Side-chain swaps in a minibinder against an IS110 family transposase

A lone phenylalanine stands out in the binding site on this IS110 family transposase from a Flavobacteriales bacterium. Much of the remaining site is a long helix that mixes leucines and isoleucines with charged residues. The binder has 63 residues, arranged as two helices joined by a loop.

Target sequence: MTGGAKQLVKAELERQLKALERSIANLEKAIKAIVNKDRELSRKNRLAQTVSGIGPVLSSELIAHTDGFTRFNTPRQLVCYVGAAPFEKTSGSSVRGKTSTSSFANKRLKSLLRLAALSAVRVQGDLRDYYLRKIAEGKRPIVVLNNVAGKIIHHLWAVIASGKPYKPHLHLS

Starting binder: NSKLKKLRILYIKLRILRRLVRRLMRRVRSDDDDDDDEFVAAVRRLRDMLDAIIREIVRVERE

Co-folded model of the target and the binder:
């Protein structure tokens, strides 16, 4: 490209990036406002955040992707949806090689759940005890953290189903 | 909630588009002199996609 043409392309890409950042921030605020305004979604959002490792970002993403936790009938369906199932043999899994909105969304949720698992094992409780025991058995940390992510989803499901805050066990061996 | 679902889909599309724009920005910043029509066409496609997504956001927010 000529120097002038390269400068024009660079300016357009900078314009696009600025517009994207504004729109992303505005949508985050709008989504948060919808959740906070809806009594049921707001209640579920607060309940979800009582689960060890689940913060505001992951809770908001889960509410949006699950339509307030109404899309799934079992916790295993949710674990499979977010890609945290350790032994799922899915013969129908697609290898089409094109990125889709659904595939991108699952990847982000899986990443957020991995961070949640890392956070959860730093806190005294059942998940830390499980993690340390499995590490002592010689299991690879990444495998154990994926299992912790699955356990977080099961805890979340129990909290949403019961309507009661999560109560971690601080003295379990 | 139909509005929450629509805004979430548009949010995901914006994040995908941001990743693609950032990729093209890295290519422009490199010392590679890439002057092909395919690069310019990609930049225009991303602009058109962004403009369409922004229009849809406005439409959905009015609901």
């Amino acid at each position: 490209m000529t120097g002038g043409a390269k400068q024009l392309v660079k300016a357009e890409l900078e314009r696009q990036l600025k517009a994207l950042e504004r729109s992303i921030a505005n949508l985050e605020k709008a989504i948060k406002a919808i959740v906070n305004k809806d009594r049921e979604l707001s209640r579920k959002n607060r309940l979800a955040q009582t689960v060890s490792g689940i913060g505001p970002v992951l809770s908001s993403e889960l509410i949006a992707h699950t339509d307030g936790f109404t899309r799934f009938n079992t916790p295993r369906q949710l674990v499979c949806y977010v890609g945290a199932a350790p032994f799922e043999k899915t013969s129908g899994s697609s290898v089409r090689g094109k990125t889709s909105t659904s595939s991108f969304a699952n990847k982000r949720l899986k990443s957020l759940l991995r961070l949640a698992a890392l956070s959860a094992v730093r806190v005294q409780g059942d998940l830390r005890d499980y993690y340390l025991r499995k590490i002592a058995e010689g299991k690879r940390p990444i495998v154990v953290l994926n299992n912790v992510a699955g356990k977080i989803i099961h805890h979340l499901w129990a909290v949403i189903a019961s309507g009661k805050p999560y109560k971690p066990h601080l003295h379990l061996s | 909630n139909s509005k929450l679902k629509k805004l979430r889909i548009l949010y995901i599309k914006l994040r995908i588009l941001r990743r693609l724009v950032r990729r093209l920005m890295r290519r422009v910043r490199s010392d590679d002199d890439d002057d092909d029509d395919e690069f310019v066409a990609a930049v225009r496609r991303l602009r058109d996609m962004l403009d369409a997504i922004i229009r849809e956001i406005v439409r959905v927010e009015r609901e």

All structures here are predictions, and every effect on binding is computed from them, not measured. Each candidate carries one or more swaps in the template, the best binder so far, and is compared with it.

(1) V60I is predicted to be tolerated, with no gain, so the starting binder remains the template. Neither valine nor isoleucine makes lasting contact with the target from this position late in binder helix 2.

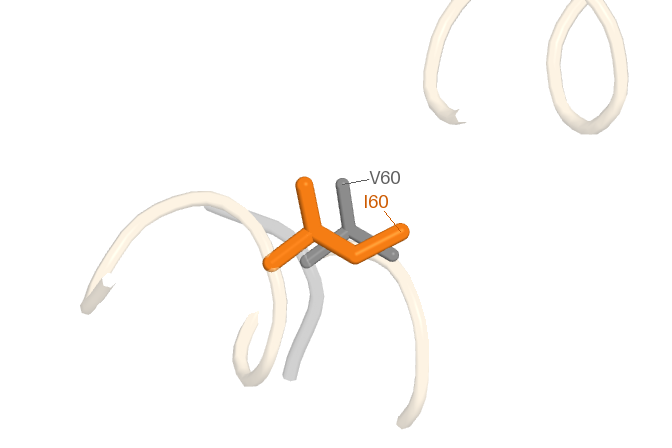
V60I, with the old side chain gray and the new one orange; target residues, blue in close-ups, are too distant to appear. In every panel, a dashed line is a polar contact in that particular model; the text follows the consensus of the predictions, so the two can differ.

(2) V28I leaves predicted binding about the same and is not kept. Near the end of helix 1, valine already rests against target K6 and K10. Isoleucine adds target V9 and a backbone hydrogen bond to K6, but the extra contacts bring no evident benefit.

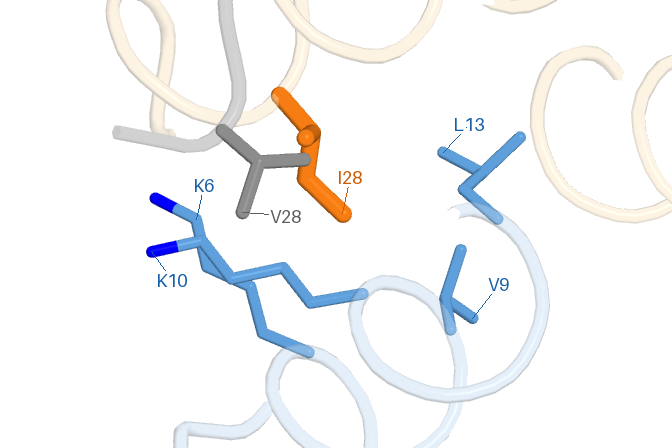
V28I with target K6, V9, K10 and L13.

(3) I57V is an equally good predicted binder, and the template stands. Both side chains reach target L27 from helix 2, which suggests that this hydrophobic contact can spare one carbon.

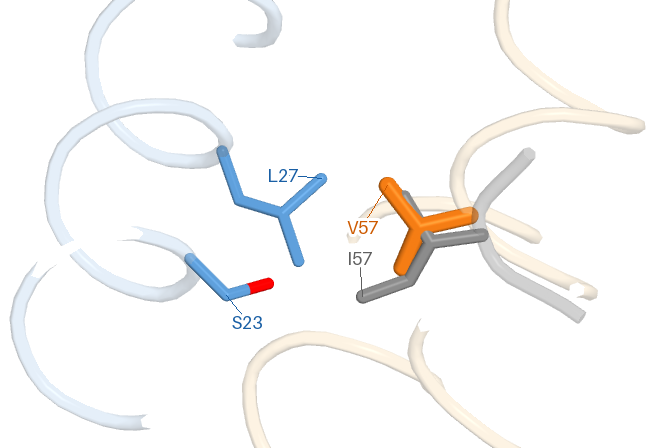
I57V beside target S23 and L27.

(4) M25R+R47Q is predicted to be neutral and is set aside. The binder adopts a different pose. In helix 1, methionine's contacts with target L13 and E14 give way to an arginine that lies along target L17 and K18 and forms salt bridges to E14 and E21. In helix 2, glutamine meets target L20, whereas the old arginine only grazes the target.

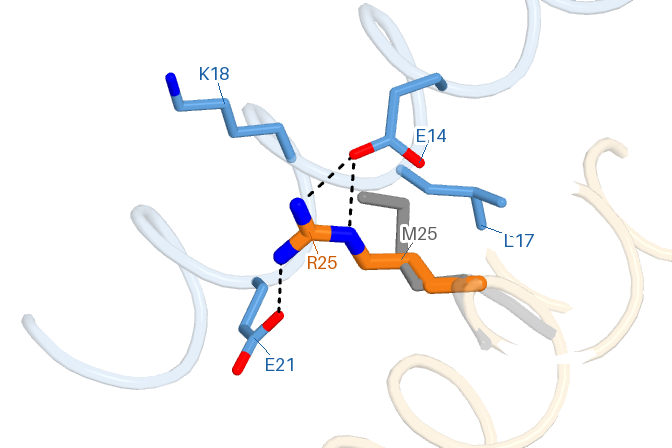
M25R with target E14, L17, K18 and E21, the old binder overlaid on the new pose.

(5) R15Y+D36I is predicted to bind more tightly and becomes the template. In helix 1, tyrosine retains arginine's contacts with target F104 and R108, adds K107, and removes a positive charge that probably repels R108. In helix 2, isoleucine reaches target M1, K6 and K10, where aspartate has no stable partner. The pose also shifts, moving binder L4 from target I31 and I34 to L41 and D67. Either swap, or both, could account for the gain.

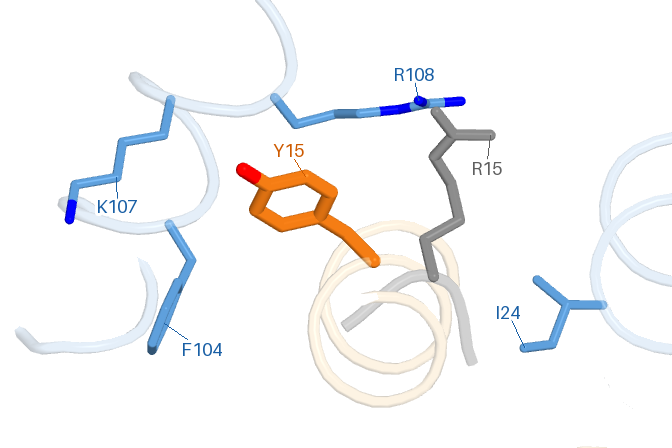
R15Y with target I24, F104, K107 and R108.

(6) L17M+I36A is a poorer predicted binder and is dropped. Binder position 17, in helix 1, trades target I24 for L20, while the short alanine keeps target M1 but loses K6 and K10. The pose shifts, and binder L4 leaves target L41 and D67. These losses may explain the decline, though the two swaps cannot be separated.

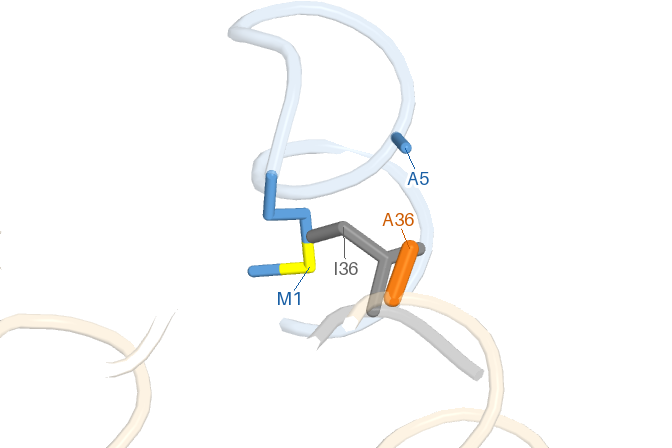
I36A with target M1 and A5, the old binder overlaid on the new pose.

(7) K3I+L10W is predicted to diminish binding, leaving the template unchanged. Both helix 1 positions go from marginal contact to hydrophobic packing, isoleucine against target I34 and tryptophan against target I31 and I34. However, binder Y11 loses target E28 and binder Y15 loses target K107, which may outweigh the additions.

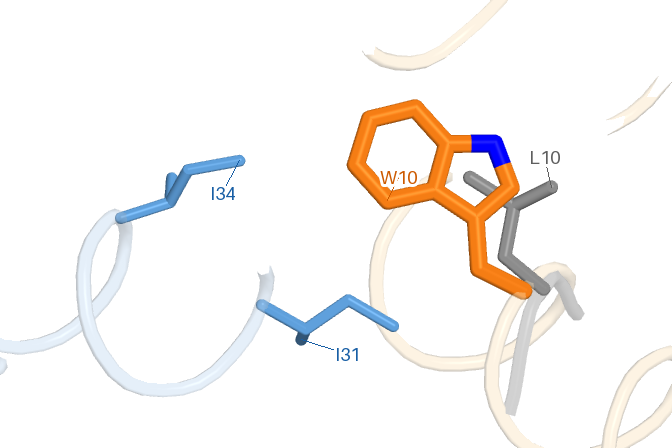
L10W beside target I31 and I34.

(8) V43T is predicted to be tolerated but is not adopted. Valine in helix 2 sits against target L17, while the similarly sized, more polar threonine only skims target L13, Q16 and L17. Binder R47 also loses its hydrogen bond to target Q16, at no apparent net cost.

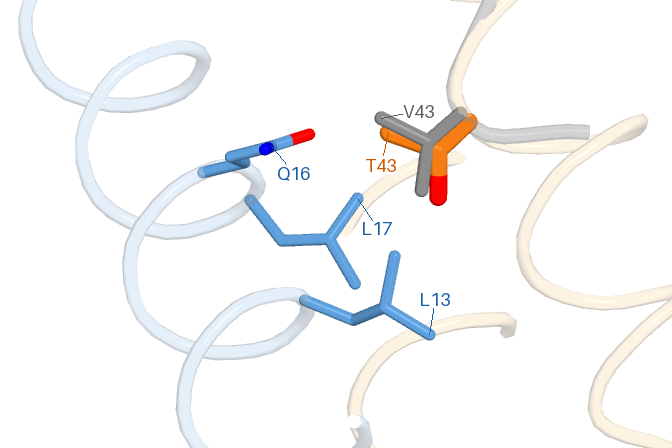
V43T with target L13, Q16 and L17.

(9) V40E is predicted to bind about as tightly as the template, which stays. This helix 2 position touches target L13 either way, presumably because glutamate's carbon stem can stand in for valine.

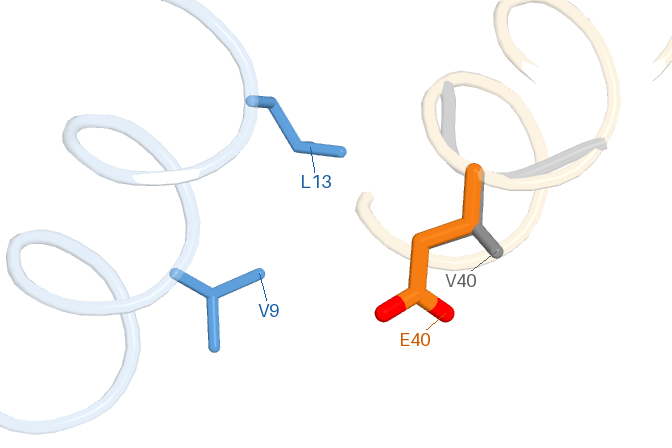
V40E beside target V9 and L13.

(10) V21I is predicted to boost binding and is carried forward. Both residues lie against target L17, L20 and E21 from helix 1, so the extra carbon may simply fill that space better. Elsewhere, binder F39 gains target L13 and binder L50 loses target L20.

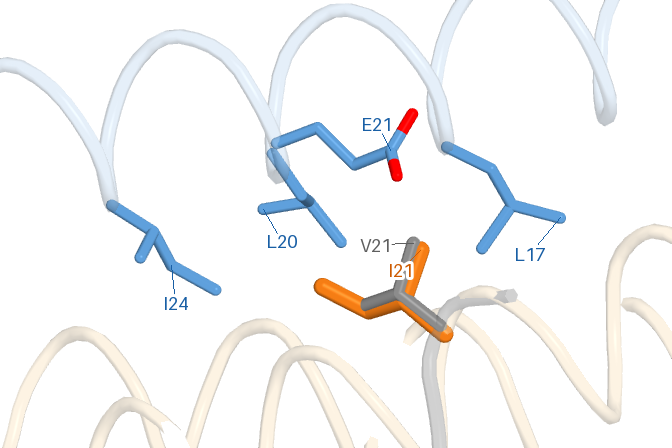
V21I with target L17, L20, E21 and I24.

(11) L4E+I12Y is predicted to bind more weakly and is discarded. Early in helix 1, leucine's contacts with target L41 and D67 are replaced by glutamate's contact with target V35 and salt bridge to R39. Tyrosine finds no lasting partner where isoleucine meets target H65 and A105, and binder R8 loses target A64 and H65. The new salt bridge apparently cannot offset these losses.

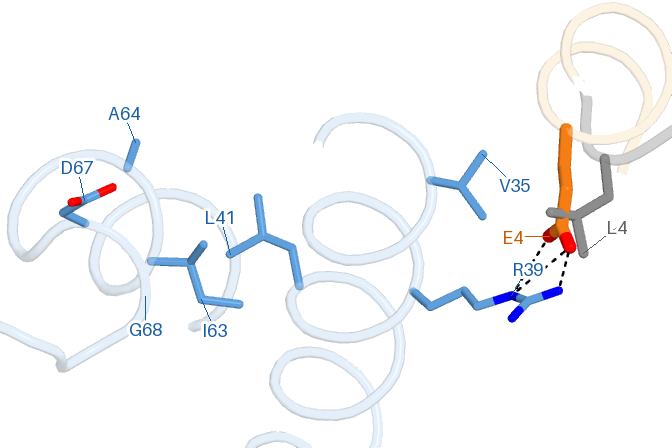
L4E with target V35, R39, L41, I63, A64, D67 and G68.

(12) L50D is predicted to be severely damaging, so the template keeps its leucine. That residue reaches from helix 2 to target S23 and L27, whereas aspartate only brushes target L20. The likely penalty is lost hydrophobic packing, together with a charge placed beside a nonpolar surface.

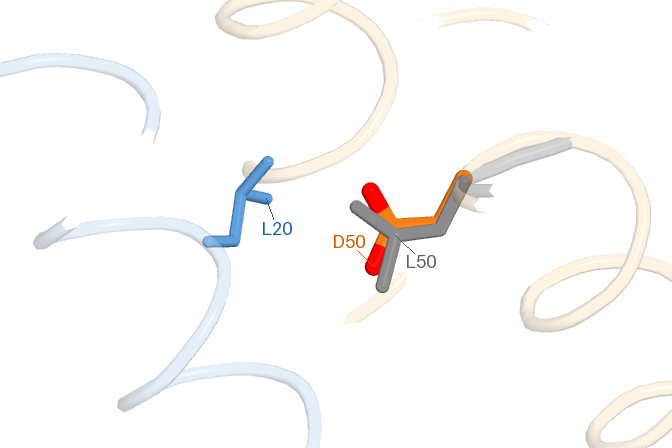
L50D with target L20, the old binder overlaid on the new pose.

(13) R8Q is predicted to be advantageous and joins the template. Both helix 1 residues contact target A64 and H65, but glutamine hydrogen-bonds to H65 instead of the A64 backbone. Being neutral, it also removes a positive charge near target R71, a plausible source of the gain.

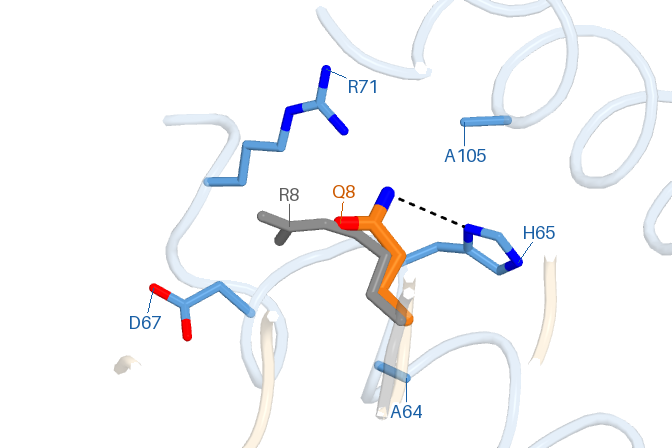
R8Q with target A64, H65, D67, R71 and A105.

(14) R29A makes little difference to predicted binding and is not retained. At the end of helix 1, arginine forms a salt bridge with target E14 but also sits near the positive target K18. Alanine removes both attraction and repulsion, which may roughly cancel.

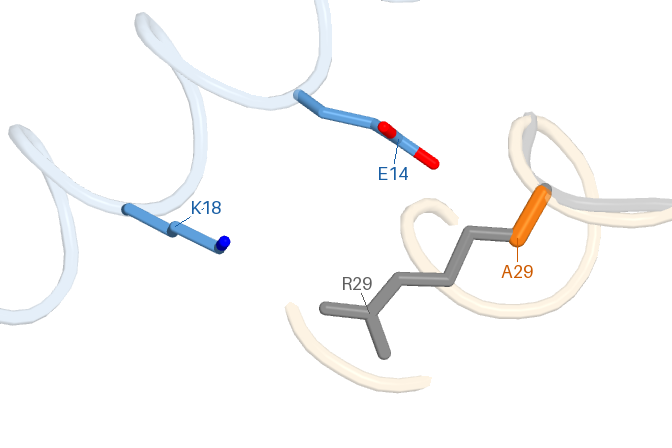
R29A beside target E14 and K18.

(15) L7W is a far poorer predicted binder and is rejected. Tryptophan meets target I31 and I34 just as leucine does, but binder L4, a turn away in helix 1, loses target L41, I63 and D67 and meets V35 instead. The bulky ring probably pushes this end of the helix out of place.

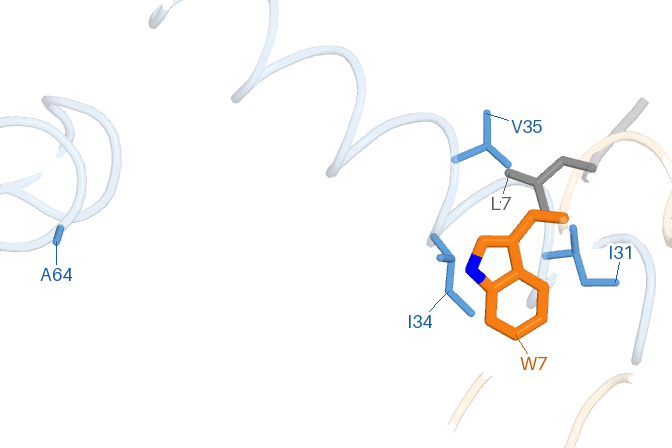
L7W with target I31, I34, V35 and A64.

(16) S30W+L46V is predicted to be tolerated, without displacing the template. In the binder loop, tryptophan loses serine's backbone hydrogen bond to target K10. Binder D33 and D34 also release that lysine, but binder V28 and D31 form new backbone bonds to it, perhaps compensating. In helix 2, valine settles against target L20, which leucine scarcely reaches.

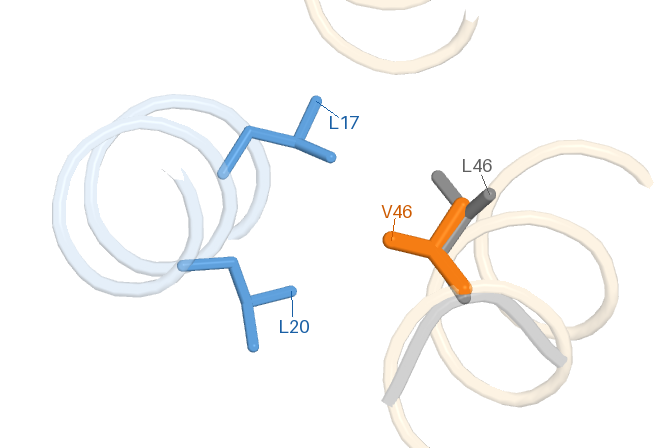
L46V beside target L17 and L20.

(17) L4F is predicted to bind much more weakly and is not kept. Leucine nestles among target L41, I63, A64 and D67, while phenylalanine retains only L41 and D67. Binder L7 also loses target I31 and I34, suggesting that the rigid ring fits poorly and lifts its neighbour away.

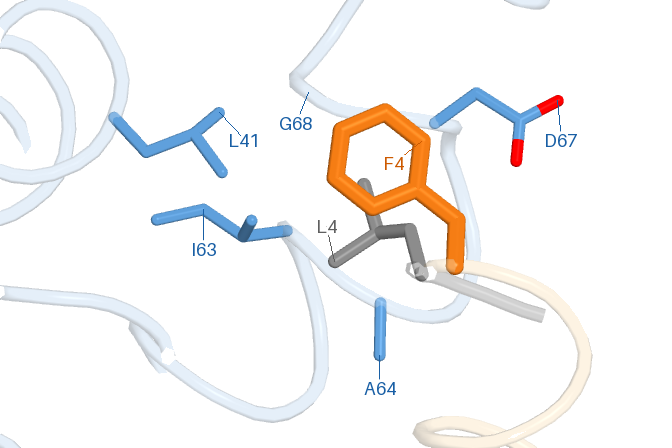
L4F with target L41, I63, A64, D67 and G68.

(18) V28W is neither a better nor a poorer predicted binder, and the template holds. Tryptophan keeps valine's contact with target K10, hydrogen-bonds to its backbone and reaches target L13. Possibly offsetting this, binder M25 and R29 no longer pack against target E14, and binder S30 loses its bond to target K10.

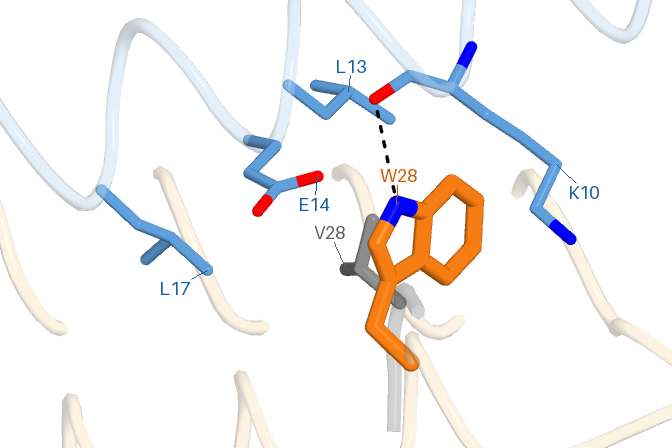
V28W with target K10, L13, E14 and L17.

(19) I21V is predicted to diminish binding sharply, so isoleucine stays. Both residues contact target L17, L20 and E21. The direction agrees with candidate 10 and with a snugger fit for isoleucine, but the contacts do not explain the size of the loss.

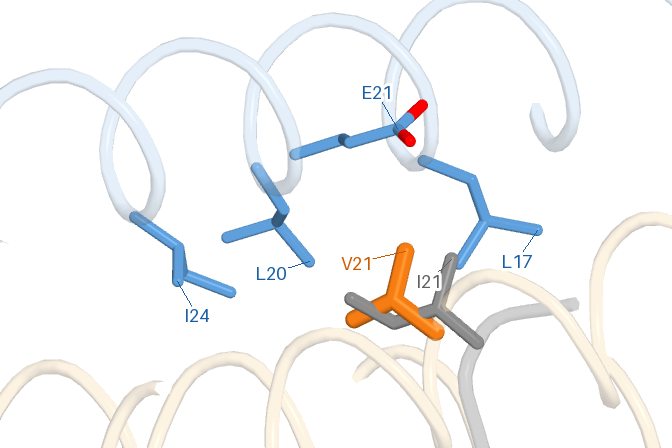
I21V with target L17, L20, E21 and I24.

The best design overall is candidate 13, which carries R8Q+R15Y+V21I+D36I. It is a far better predicted binder than the starting design, and its interface is modelled with confidence.

Final binder: NSKLKKLQILYIKLYILRRLIRRLMRRVRSDDDDDIDEFVAAVRRLRDMLDAIIREIVRVERE

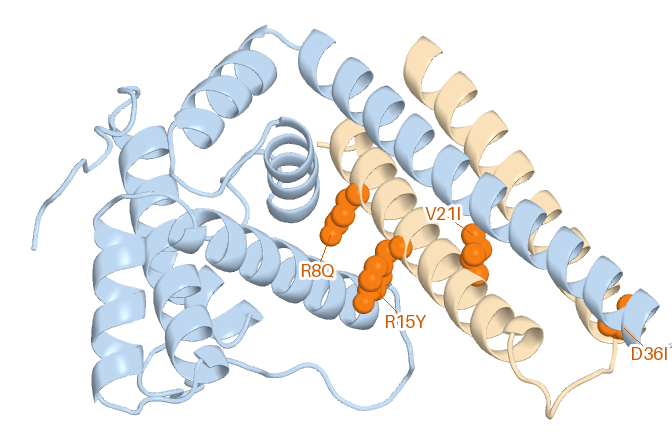
The final complex, with the target pale blue, the binder pale orange and side chains that differ from the start as orange spheres.

For this target, the predictions favor closely fitting aliphatic side chains at the main hydrophobic contacts. Binder L4 sits among target L41, I63, A64 and D67, and binder L7 against target I31 and I34. Binder position 21 prefers isoleucine to valine beside target L17, L20 and E21, and binder L50 covers target S23 and L27.

Near the target's R71 and R108, the predictions favor uncharged residues over arginine: glutamine at binder position 8, which hydrogen-bonds to target H65, and tyrosine at binder position 15, which rests against target F104. The tyrosine is supported only jointly with isoleucine at binder position 36, beside target M1 and K10.

The swaps to avoid are bulky aromatics at binder positions 4 and 7, a shorter side chain at 21 and aspartate at 50. Binder positions 28, 29, 40, 43, 57 and 60 accept the swaps tried without predicted gain. Added contacts alone do not ensure tighter predicted binding, particularly when they come at the expense of existing ones.